Researcher: How does a binder grip a surface with so few large side chains to hold? This site on methylated-DNA--protein-cysteine methyltransferase is rich in alanine and glycine, with some larger hydrophobic and charged residues among them.

The target sequence is: MSSTTGSCEALCYCLEETPFGWLALLGSAGGLRRVSLQPEPQEALDGLGDAVNGAEGNPAVFAKALVAFREYFAGNVIALDGIPLDLSNASPFFGAAWAACRGIPAGETRSYQWLAEAAGNSKASRAAGQAMARNPFPLIIPCHRVVGSTGSLHGYGAGGIGVKARLLEMERQQGTML

The starting minibinder, 68 residues long, is: QSLDEPSLEDFANALRSMVKHGVGAHAVRWLLEIAAKYHGIETGAASEADRRRYAEIRAEVLRLLREQ

Predicted complex (target, then binder):
């Protein structure tokens, strides 16, 4: 019996090419669980983690999120701000770091030290860096806006330093129109 | 302290710091939601003391945001 008692999560994924690489989304009707942006489609799927192996391809589940991402890539740099995220399993410090990061306006950057301070622990800049490296929602949680104290990019798990630089430049151009 | 389970005060400190550092209201409200879920405020699992403390924290943080 395919619909008997027992808990069943309808975990879905989708994959879409964008000007910045391949976007992959993992989630359910309850919300997004992971975002991946990578140069090649298989890399983007791999970025969703092992849970994708039990998920069904279904872009309709992500219709609202996909519209928001297309708007963002077209230059509406605030289009992702309202997307609901499922962070019920986030550690409190990582949750605080991700929330503070999400609050960095497009067109601006902040240091890892600033992020640690904003997350409530000024001594935890290395842990803030780990929170950015483990960001399950690149772009929505804009870890590309967090840079070294000298402006160095350090890295970017979603598509690499080149994609990070391109995202920052796009966001700066839109911010100067205000 | 930092090795223990985070208290509502740990979230309150982060929230105040976010407002102090100019973090936007949407992200501040989002951390309020995370804290509420983490401490069982939304499900009713939280103790009466935790519900009161969360309400105080929320009111303080929203007031600070309005003053920005």
């Amino acid at each position: 019996m395919s619909s008997t008692t027992g808990s069943c999560e309808a975990l879905c994924y989708c994959l879409e090419e964008t000007p910045f690489g391949w976007l992959a989304l993992l989630g359910s009707a309850g919300g997004l669980r992971r975002v991946s942006l990578q140069p090649e489609p298989q890399e983007a799927l791999d970025g969703l983690g092992d849970a994708v192996n039990g998920a069904e391809g279904n872009p309709a589940v992500f219709a609202k999120a996909l519209v928001a991402f297309r708007e963002y890539f077209a230059g509406n740099v605030i289009a992702l701000d309202g997307i609901p995220l499922d962070l019920s399993n986030a550690s409190p410090f990582f949750g605080a770091a991700w929330a503070a990061c999400r609050g960095i306006p497009a067109g601006e950057t902040r240091s890892y030290q600033w992020l640690a301070e904003a997350a409530g622990n000024s001594k935890a800049s290395r842990a803030a860096g780990q929170a950015m490296a483990r960001n399950p929602f690149p772009l929505i949680i804009p870890c590309h806006r967090v840079v070294g104290s000298t402006g160095s990019l350090h890295g970017y798990g979603a598509g690499g330093i080149g994609v990070k630089a391109r995202l920052l430049e796009m966001e700066r151009q839109q911010g100067t129109m205000l | 302290q930092s090795l223990d389970e985070p208290s509502l005060e740990d979230f309150a400190n982060a929230l105040r710091s976010m407002v102090k550092h100019g973090v936007g209201a949407h992200a501040v409200r989002w951390l309020l939601e995370i804290a509420a879920k983490y401490h069982g405020i939304e499900t009713g699992a939280a103790s009466e003391a935790d519900r009161r403390r969360y309400a105080e924290i929320r009111a303080e943080v929203l007031r600070l945001l309005r003053e920005q």

Modeller: Small residues leave backbone accessible, so shape and hydrogen bonding can both matter. The binder approaches with two helices and adjoining loops. Every structure and binding outcome here comes from computation rather than experiment. Each candidate is compared with the parent sequence, meaning the best design so far.

Researcher: How does changing the binder's valine 23 to tryptophan affect it? This loop residue rests against target Ala100 and Trp114.

Modeller: It is predicted to underperform the parent sequence. No reliable pose emerges, but the indole may be too large for the space valine occupies.

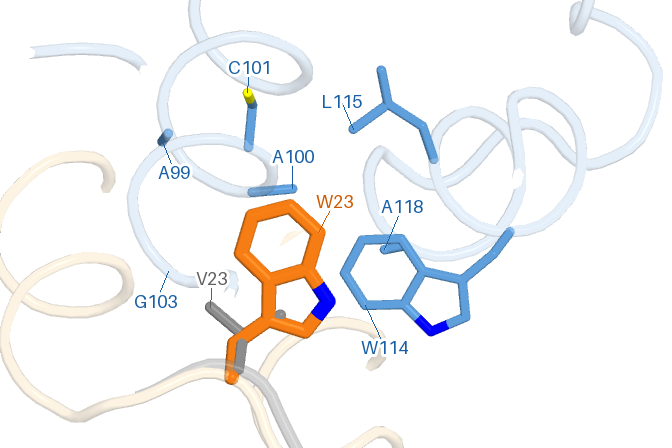
Valine 23 to tryptophan, overlaid on the earlier pose near target Ala100 and Trp114, with the old side chain gray, the new one orange and target residues blue. The close-ups each come from a single predicted structure, whose polar contacts are dashed; only those that persist from model to model count as bonds in the text.

Researcher: Does leucine 31 to valine make a stronger binder? Leu31, in helix 2, covers target Gly95 and Ala96.

Modeller: No, predicted binding is weaker, and the binder's placement is uncertain. Those small target residues protrude very little, so a shorter side chain may fail to reach them.

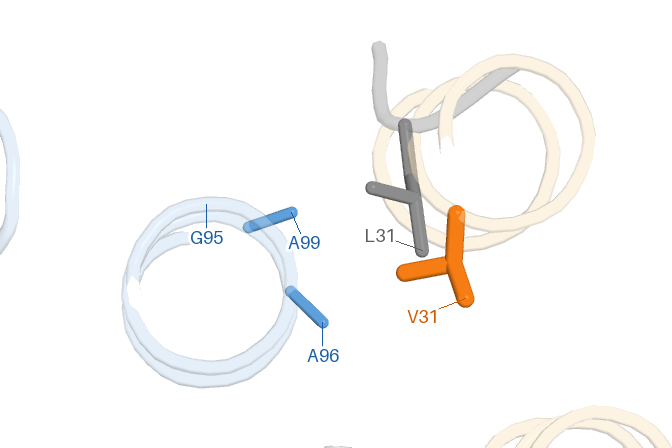
Leucine 31 to valine, beside target Gly95, Ala96 and Ala99.

Researcher: Does alanine 27 to valine help the binder stick? Ala27, also in helix 2, just grazes target Ala99 and Gly103.

Modeller: No, modelled binding gets worse, with no dependable pose. A light contact need not mean spare room, and valine's branching could crowd the interface or strain the helix.

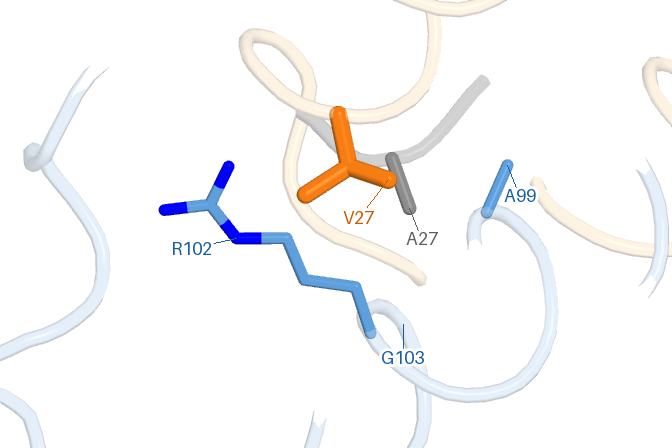
Alanine 27 to valine, near target Ala99, Arg102 and Gly103.

Researcher: Would I regret ordering valine 23 to threonine, at the loop contact with target Ala100 and Trp114?

Modeller: Probably, as binding is expected to worsen. The bound arrangement is unresolved. Threonine has nearly valine's shape, which suggests the trouble is a hydroxyl replacing a methyl in a nonpolar contact.

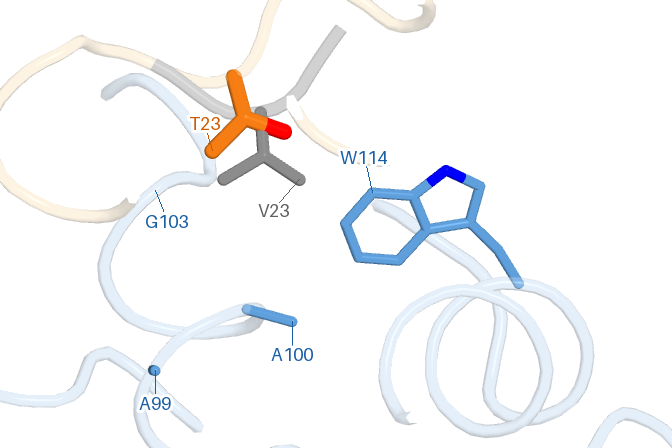
Valine 23 to threonine, beside target Ala100 and Trp114.

Researcher: Do phenylalanine 11 to aspartate and alanine 14 to glutamate together cost us anything? In helix 1, Phe11 leans on target Pro92, while Ala14 skims target Ala96, Ala118, Ala119 and Gly120.

Modeller: Yes, predicted binding falls, and no trustworthy pose remains. Burying carboxylates against this uncharged patch is probably costly, though neither substitution can be blamed alone.

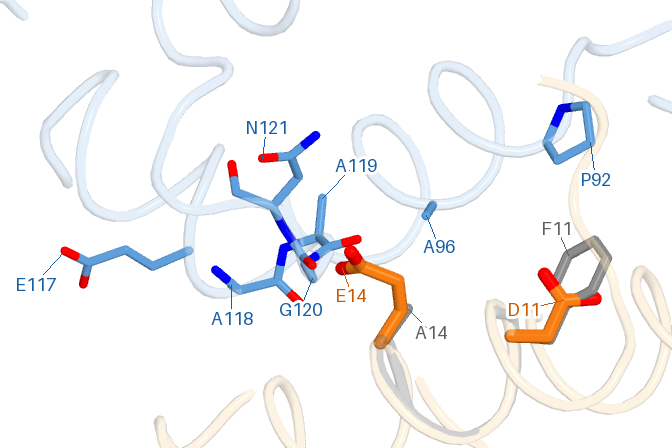
Phenylalanine 11 to aspartate and alanine 14 to glutamate, overlaid on the earlier pose near target Pro92, Ala96 and Ala119.

Researcher: What does alanine 14 to leucine alone do to the bound state? That is the same methyl group skimming target Ala96 and Ala118 through Gly120.

Modeller: The modelled bound state is destabilised, and its geometry is unclear. Leucine adds no charge, so size may be the limitation here.

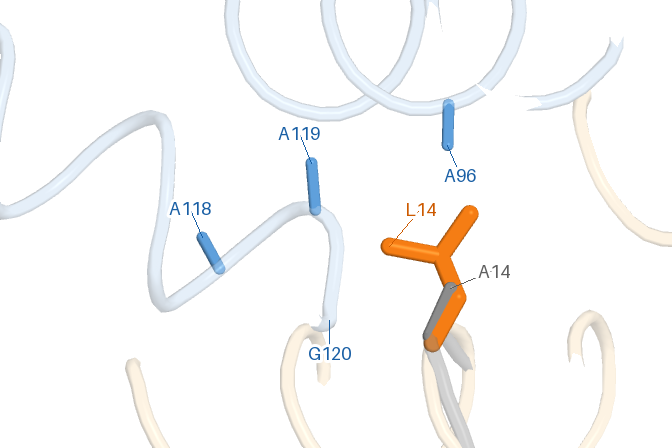
Alanine 14 to leucine, overlaid on the earlier pose near target Ala96, Ala118, Ala119 and Gly120.

Researcher: How does tryptophan 30 to isoleucine compare with the parent sequence? From helix 2, Trp30 contacts target Leu85, Leu87, Ala99, Arg102 and Ile141.

Modeller: It is expected to underperform, and it cannot be placed with confidence. Isoleucine is hydrophobic too, but probably cannot span the surface that the broad indole covers.

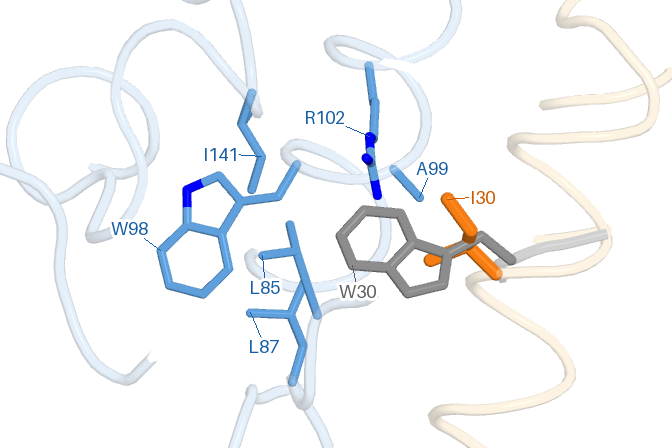
Tryptophan 30 to isoleucine, among target Leu85, Leu87, Arg102 and Ile141.

Researcher: Is the serine 17 to threonine candidate a stronger binder? Ser17, in helix 1, hydrogen bonds to the backbone of target Glu117.

Modeller: No, it is predicted to be weaker. Threonine keeps the hydroxyl, but its extra methyl might hinder that bond or suit the helix less well. There is no reliable pose to settle the question. The starting design remains the parent sequence.

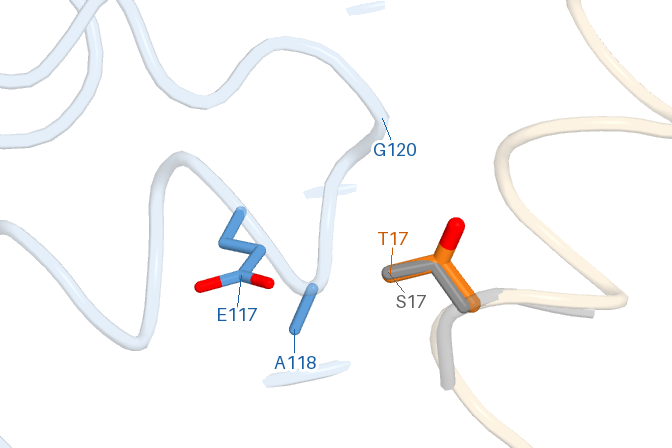
Serine 17 to threonine, near target Glu117, Ala118 and Gly120.

Researcher: Does pairing histidine 21 to asparagine with leucine 31 to phenylalanine make the binder stick better? His21, in helix 1, meets target Trp114, Glu117 and Ala118, and Leu31 covers target Gly95 and Ala96.

Modeller: Yes, predicted binding improves greatly, and this becomes the parent sequence. Asn21 keeps target Trp114 and Ala118, while Phe31 adds target Ala99 to leucine's contacts. Binder Gly24 gains a backbone hydrogen bond with target Gly103, and binder His26 meets target Asp81 and bonds to the backbone of target Arg102. The binder's Phe11 contact and Ser17 hydrogen bond drop out. A flat ring plausibly suits the glycine and alanine surface, but the credit cannot be divided between the substitutions.

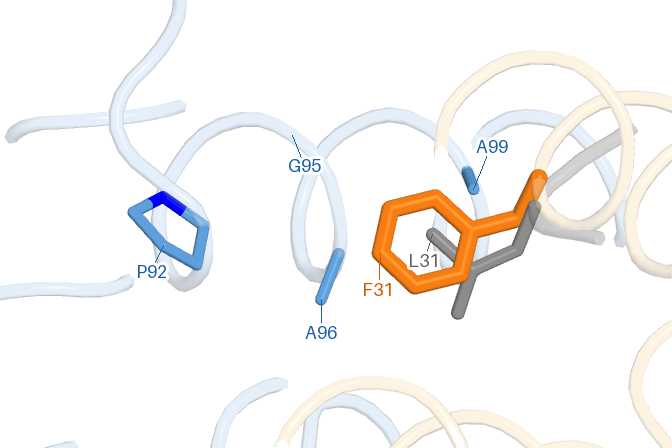
Leucine 31 to phenylalanine, beside target Gly95, Ala96 and Ala99.

Researcher: Would I regret ordering proline 6 to isoleucine with asparagine 21 to methionine? Pro6, in a loop, touches target Pro92, and Asn21 sits against target Trp114 and Ala118.

Modeller: Probably, since computed binding is far worse. Ile6 still touches Pro92, and Met21 adds target Glu117, but binder Trp30 loses target Ile141. The binder may sit less snugly overall, and either substitution could be responsible.

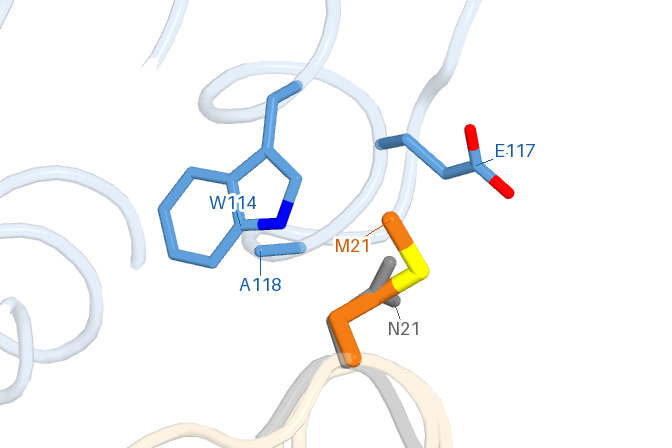
Asparagine 21 to methionine, beside target Trp114, Glu117 and Ala118.

Researcher: Does valine 23 to methionine cost any binding? Val23 now nestles against target Ala100, Gly103 and Trp114.

Modeller: Yes, the predicted loss is large, with no well-defined pose. Taken with tryptophan and threonine, this suggests that the position needs a side chain both compact and nonpolar.

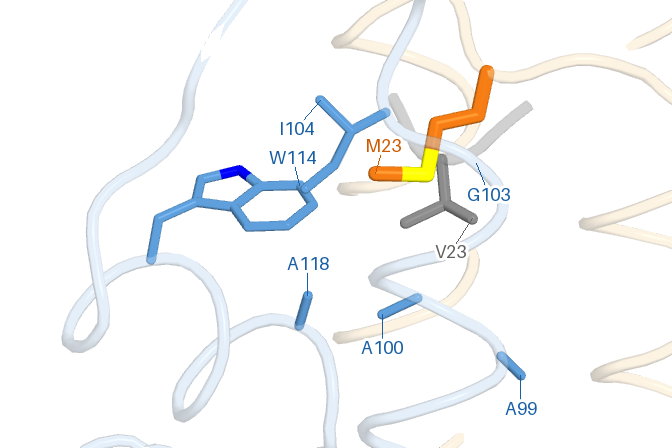
Valine 23 to methionine, among target Ala100, Gly103 and Trp114.

Researcher: How does asparagine 21 to arginine affect the bound state, given asparagine's contacts with target Trp114 and Ala118?

Modeller: The modelled complex is strongly destabilised. Yet Arg21 keeps those contacts and forms a salt bridge with target Glu117, while binder Ile34 gains target Leu87. The contacts do not explain the result. One possibility is that restraining and desolvating a long, charged side chain costs more than the salt bridge returns.

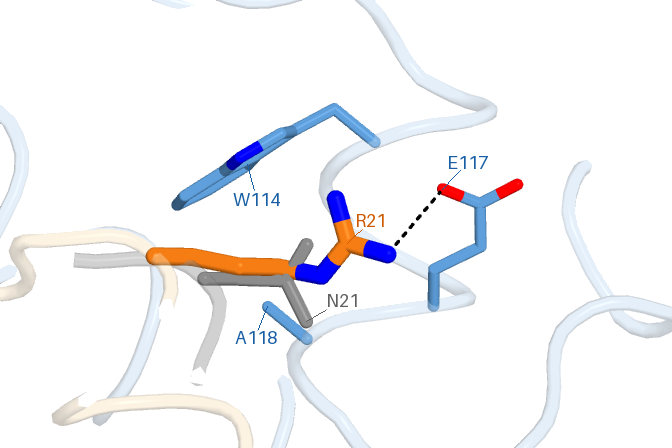
Asparagine 21 to arginine, beside target Trp114, Glu117 and Ala118.

Researcher: How does glycine 24 to glutamine fare? This loop residue shares a backbone-to-backbone hydrogen bond with target Gly103.

Modeller: It is predicted to outperform the parent sequence by a wide margin, and is carried forward. Gln24 keeps the bond and lies against target Gly103 and Pro105, although binder His26 loses its bond to target Arg102. The added packing probably helps, and replacing glycine may also steady the loop.

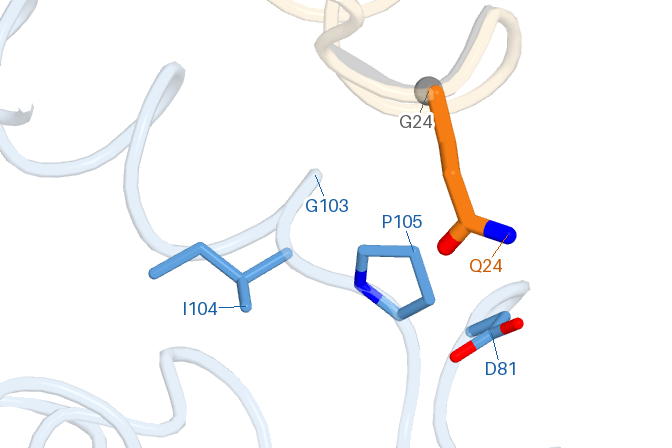
Glycine 24 to glutamine, near target Gly103 and Pro105.

Researcher: Does histidine 26 to phenylalanine give a stronger binder? His26, in helix 2, rests on target Asp81 and Arg102.

Modeller: No, it is expected to bind about as well, so histidine stays. Phe26 touches the same pair, and binder Tyr38 picks up target Pro92. Either ring seems able to supply the packing here.

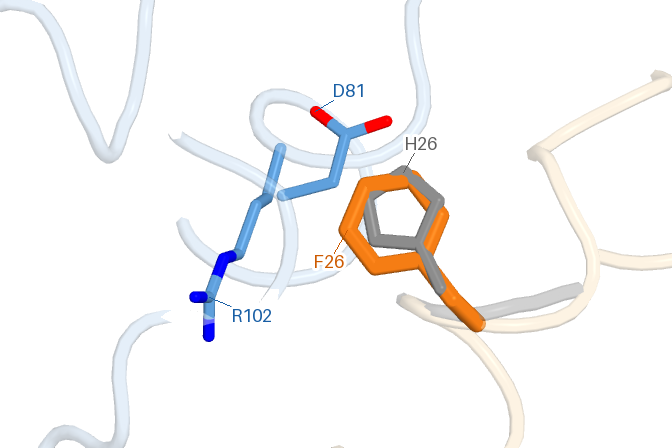
Histidine 26 to phenylalanine, beside target Asp81 and Arg102.

Researcher: Does tryptophan 30 to glutamine improve the grip? The indole still contacts target Leu85, Leu87, Ala99, Arg102 and Ile141.

Modeller: No, predicted binding is much worse. Gln30 hydrogen bonds to target Arg102 and the backbone of target Asp81, but packs only against Arg102. Those polar bonds apparently cannot replace broad hydrophobic coverage, which fits the isoleucine result too.

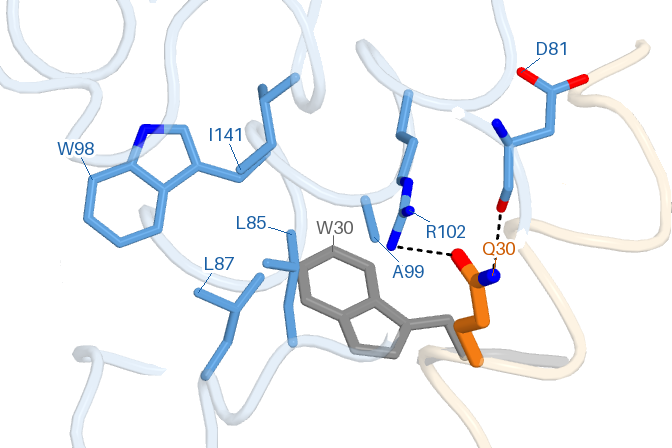
Tryptophan 30 to glutamine, among target Asp81, Leu85, Leu87, Arg102 and Ile141.

Researcher: Is proline 6 to tryptophan something I would regret ordering? The proline's packing partner is target Pro92.

Modeller: No, modelled binding improves, and Trp6 joins the parent sequence. It reaches target Pro92, Phe93 and Ala96. Binder Leu3 now packs against Phe93 and shares a backbone hydrogen bond with it, and binder Phe11 regains Pro92, while binder Ser17 loses its packing against target Ala118. The larger ring probably helps seat the N-terminal loop on the target.

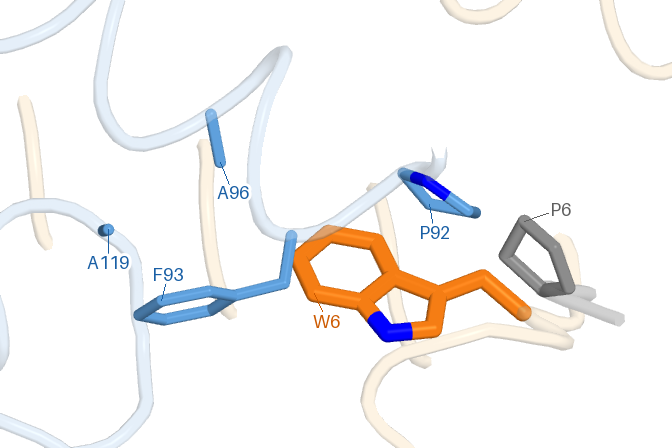
Proline 6 to tryptophan, beside target Pro92, Phe93 and Ala96.

Researcher: Does phenylalanine 11 to tyrosine cost us anything where that helix 1 ring meets target Pro92?

Modeller: No, predicted binding holds about level, and the parent sequence keeps phenylalanine. Tyr11 only brushes Pro92, and binder Trp30 loses a contact with target Trp98. Those particular contacts may contribute little.

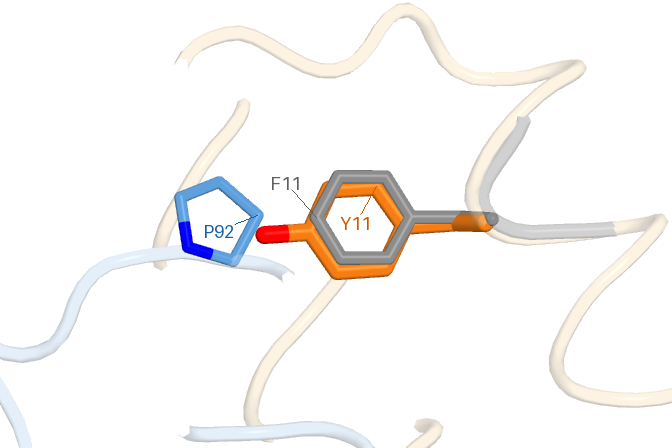
Phenylalanine 11 to tyrosine, beside target Pro92.

Researcher: What does glutamine 1 to histidine do to the bound state? At the tip of the N-terminal loop, Gln1 makes glancing contact with target Gly120 and Asn121.

Modeller: Its computed stability is essentially unaltered, so glutamine stays. His1 finds no lasting partner on the target, as might be expected at a mobile chain end.

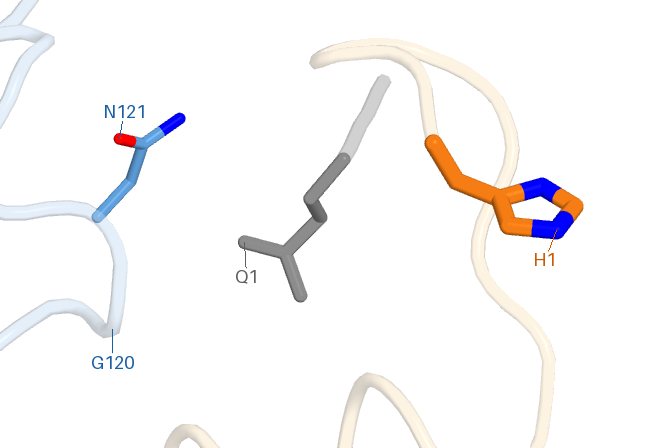
Glutamine 1 to histidine, near target Gly120 and Asn121.

Researcher: Which design comes out best overall?

Modeller: It combines proline 6 to tryptophan, histidine 21 to asparagine, glycine 24 to glutamine and leucine 31 to phenylalanine. Its predicted binding is far better than the starting design's, and its interface is modelled with confidence.

Its sequence is: QSLDEWSLEDFANALRSMVKNGVQAHAVRWFLEIAAKYHGIETGAASEADRRRYAEIRAEVLRLLREQ

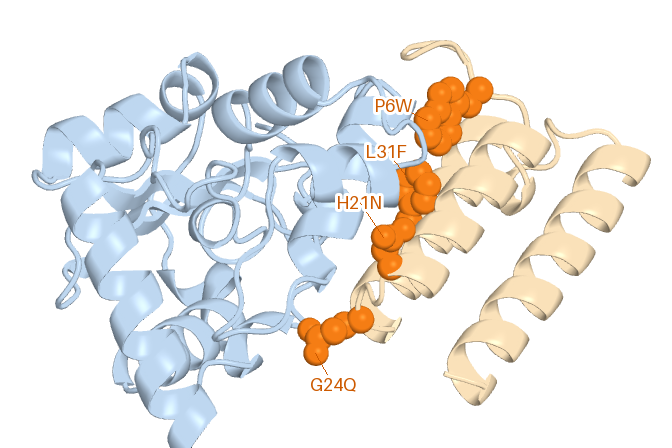
The whole final complex, with the target pale blue, the binder pale orange and side chains that differ from the start as orange spheres.

Researcher: What does this target want from a binder?

Modeller: The predictions favour broad aromatic side chains at selected positions. Binder Trp30 spans the patch around target Leu85, Leu87, Arg102 and Ile141, and neither isoleucine nor glutamine replaces it. Binder Trp6 covers target Pro92, Phe93 and Ala96, supported by the backbone bond from binder Leu3. Binder Phe31 lies over target Gly95, Ala96 and Ala99, though its gain appears only together with Asn21.

Near target Trp114, they favour compact residues: a nonpolar valine at binder position 23, and asparagine over arginine at 21. They also favour glutamine at 24, which adds packing against target Pro105 while keeping the backbone bond to target Gly103. Binder positions 14, 17 and 27 do best left small, whereas 1, 11 and 26 each tolerate the aromatic replacement considered.

They argue against shortening position 31, making 23 bulky or polar, and placing acids at 11 and 14 together. Nor is an extra salt bridge or hydrogen bond enough in itself: on this surface, the predictions appear to favour close, largely nonpolar fit.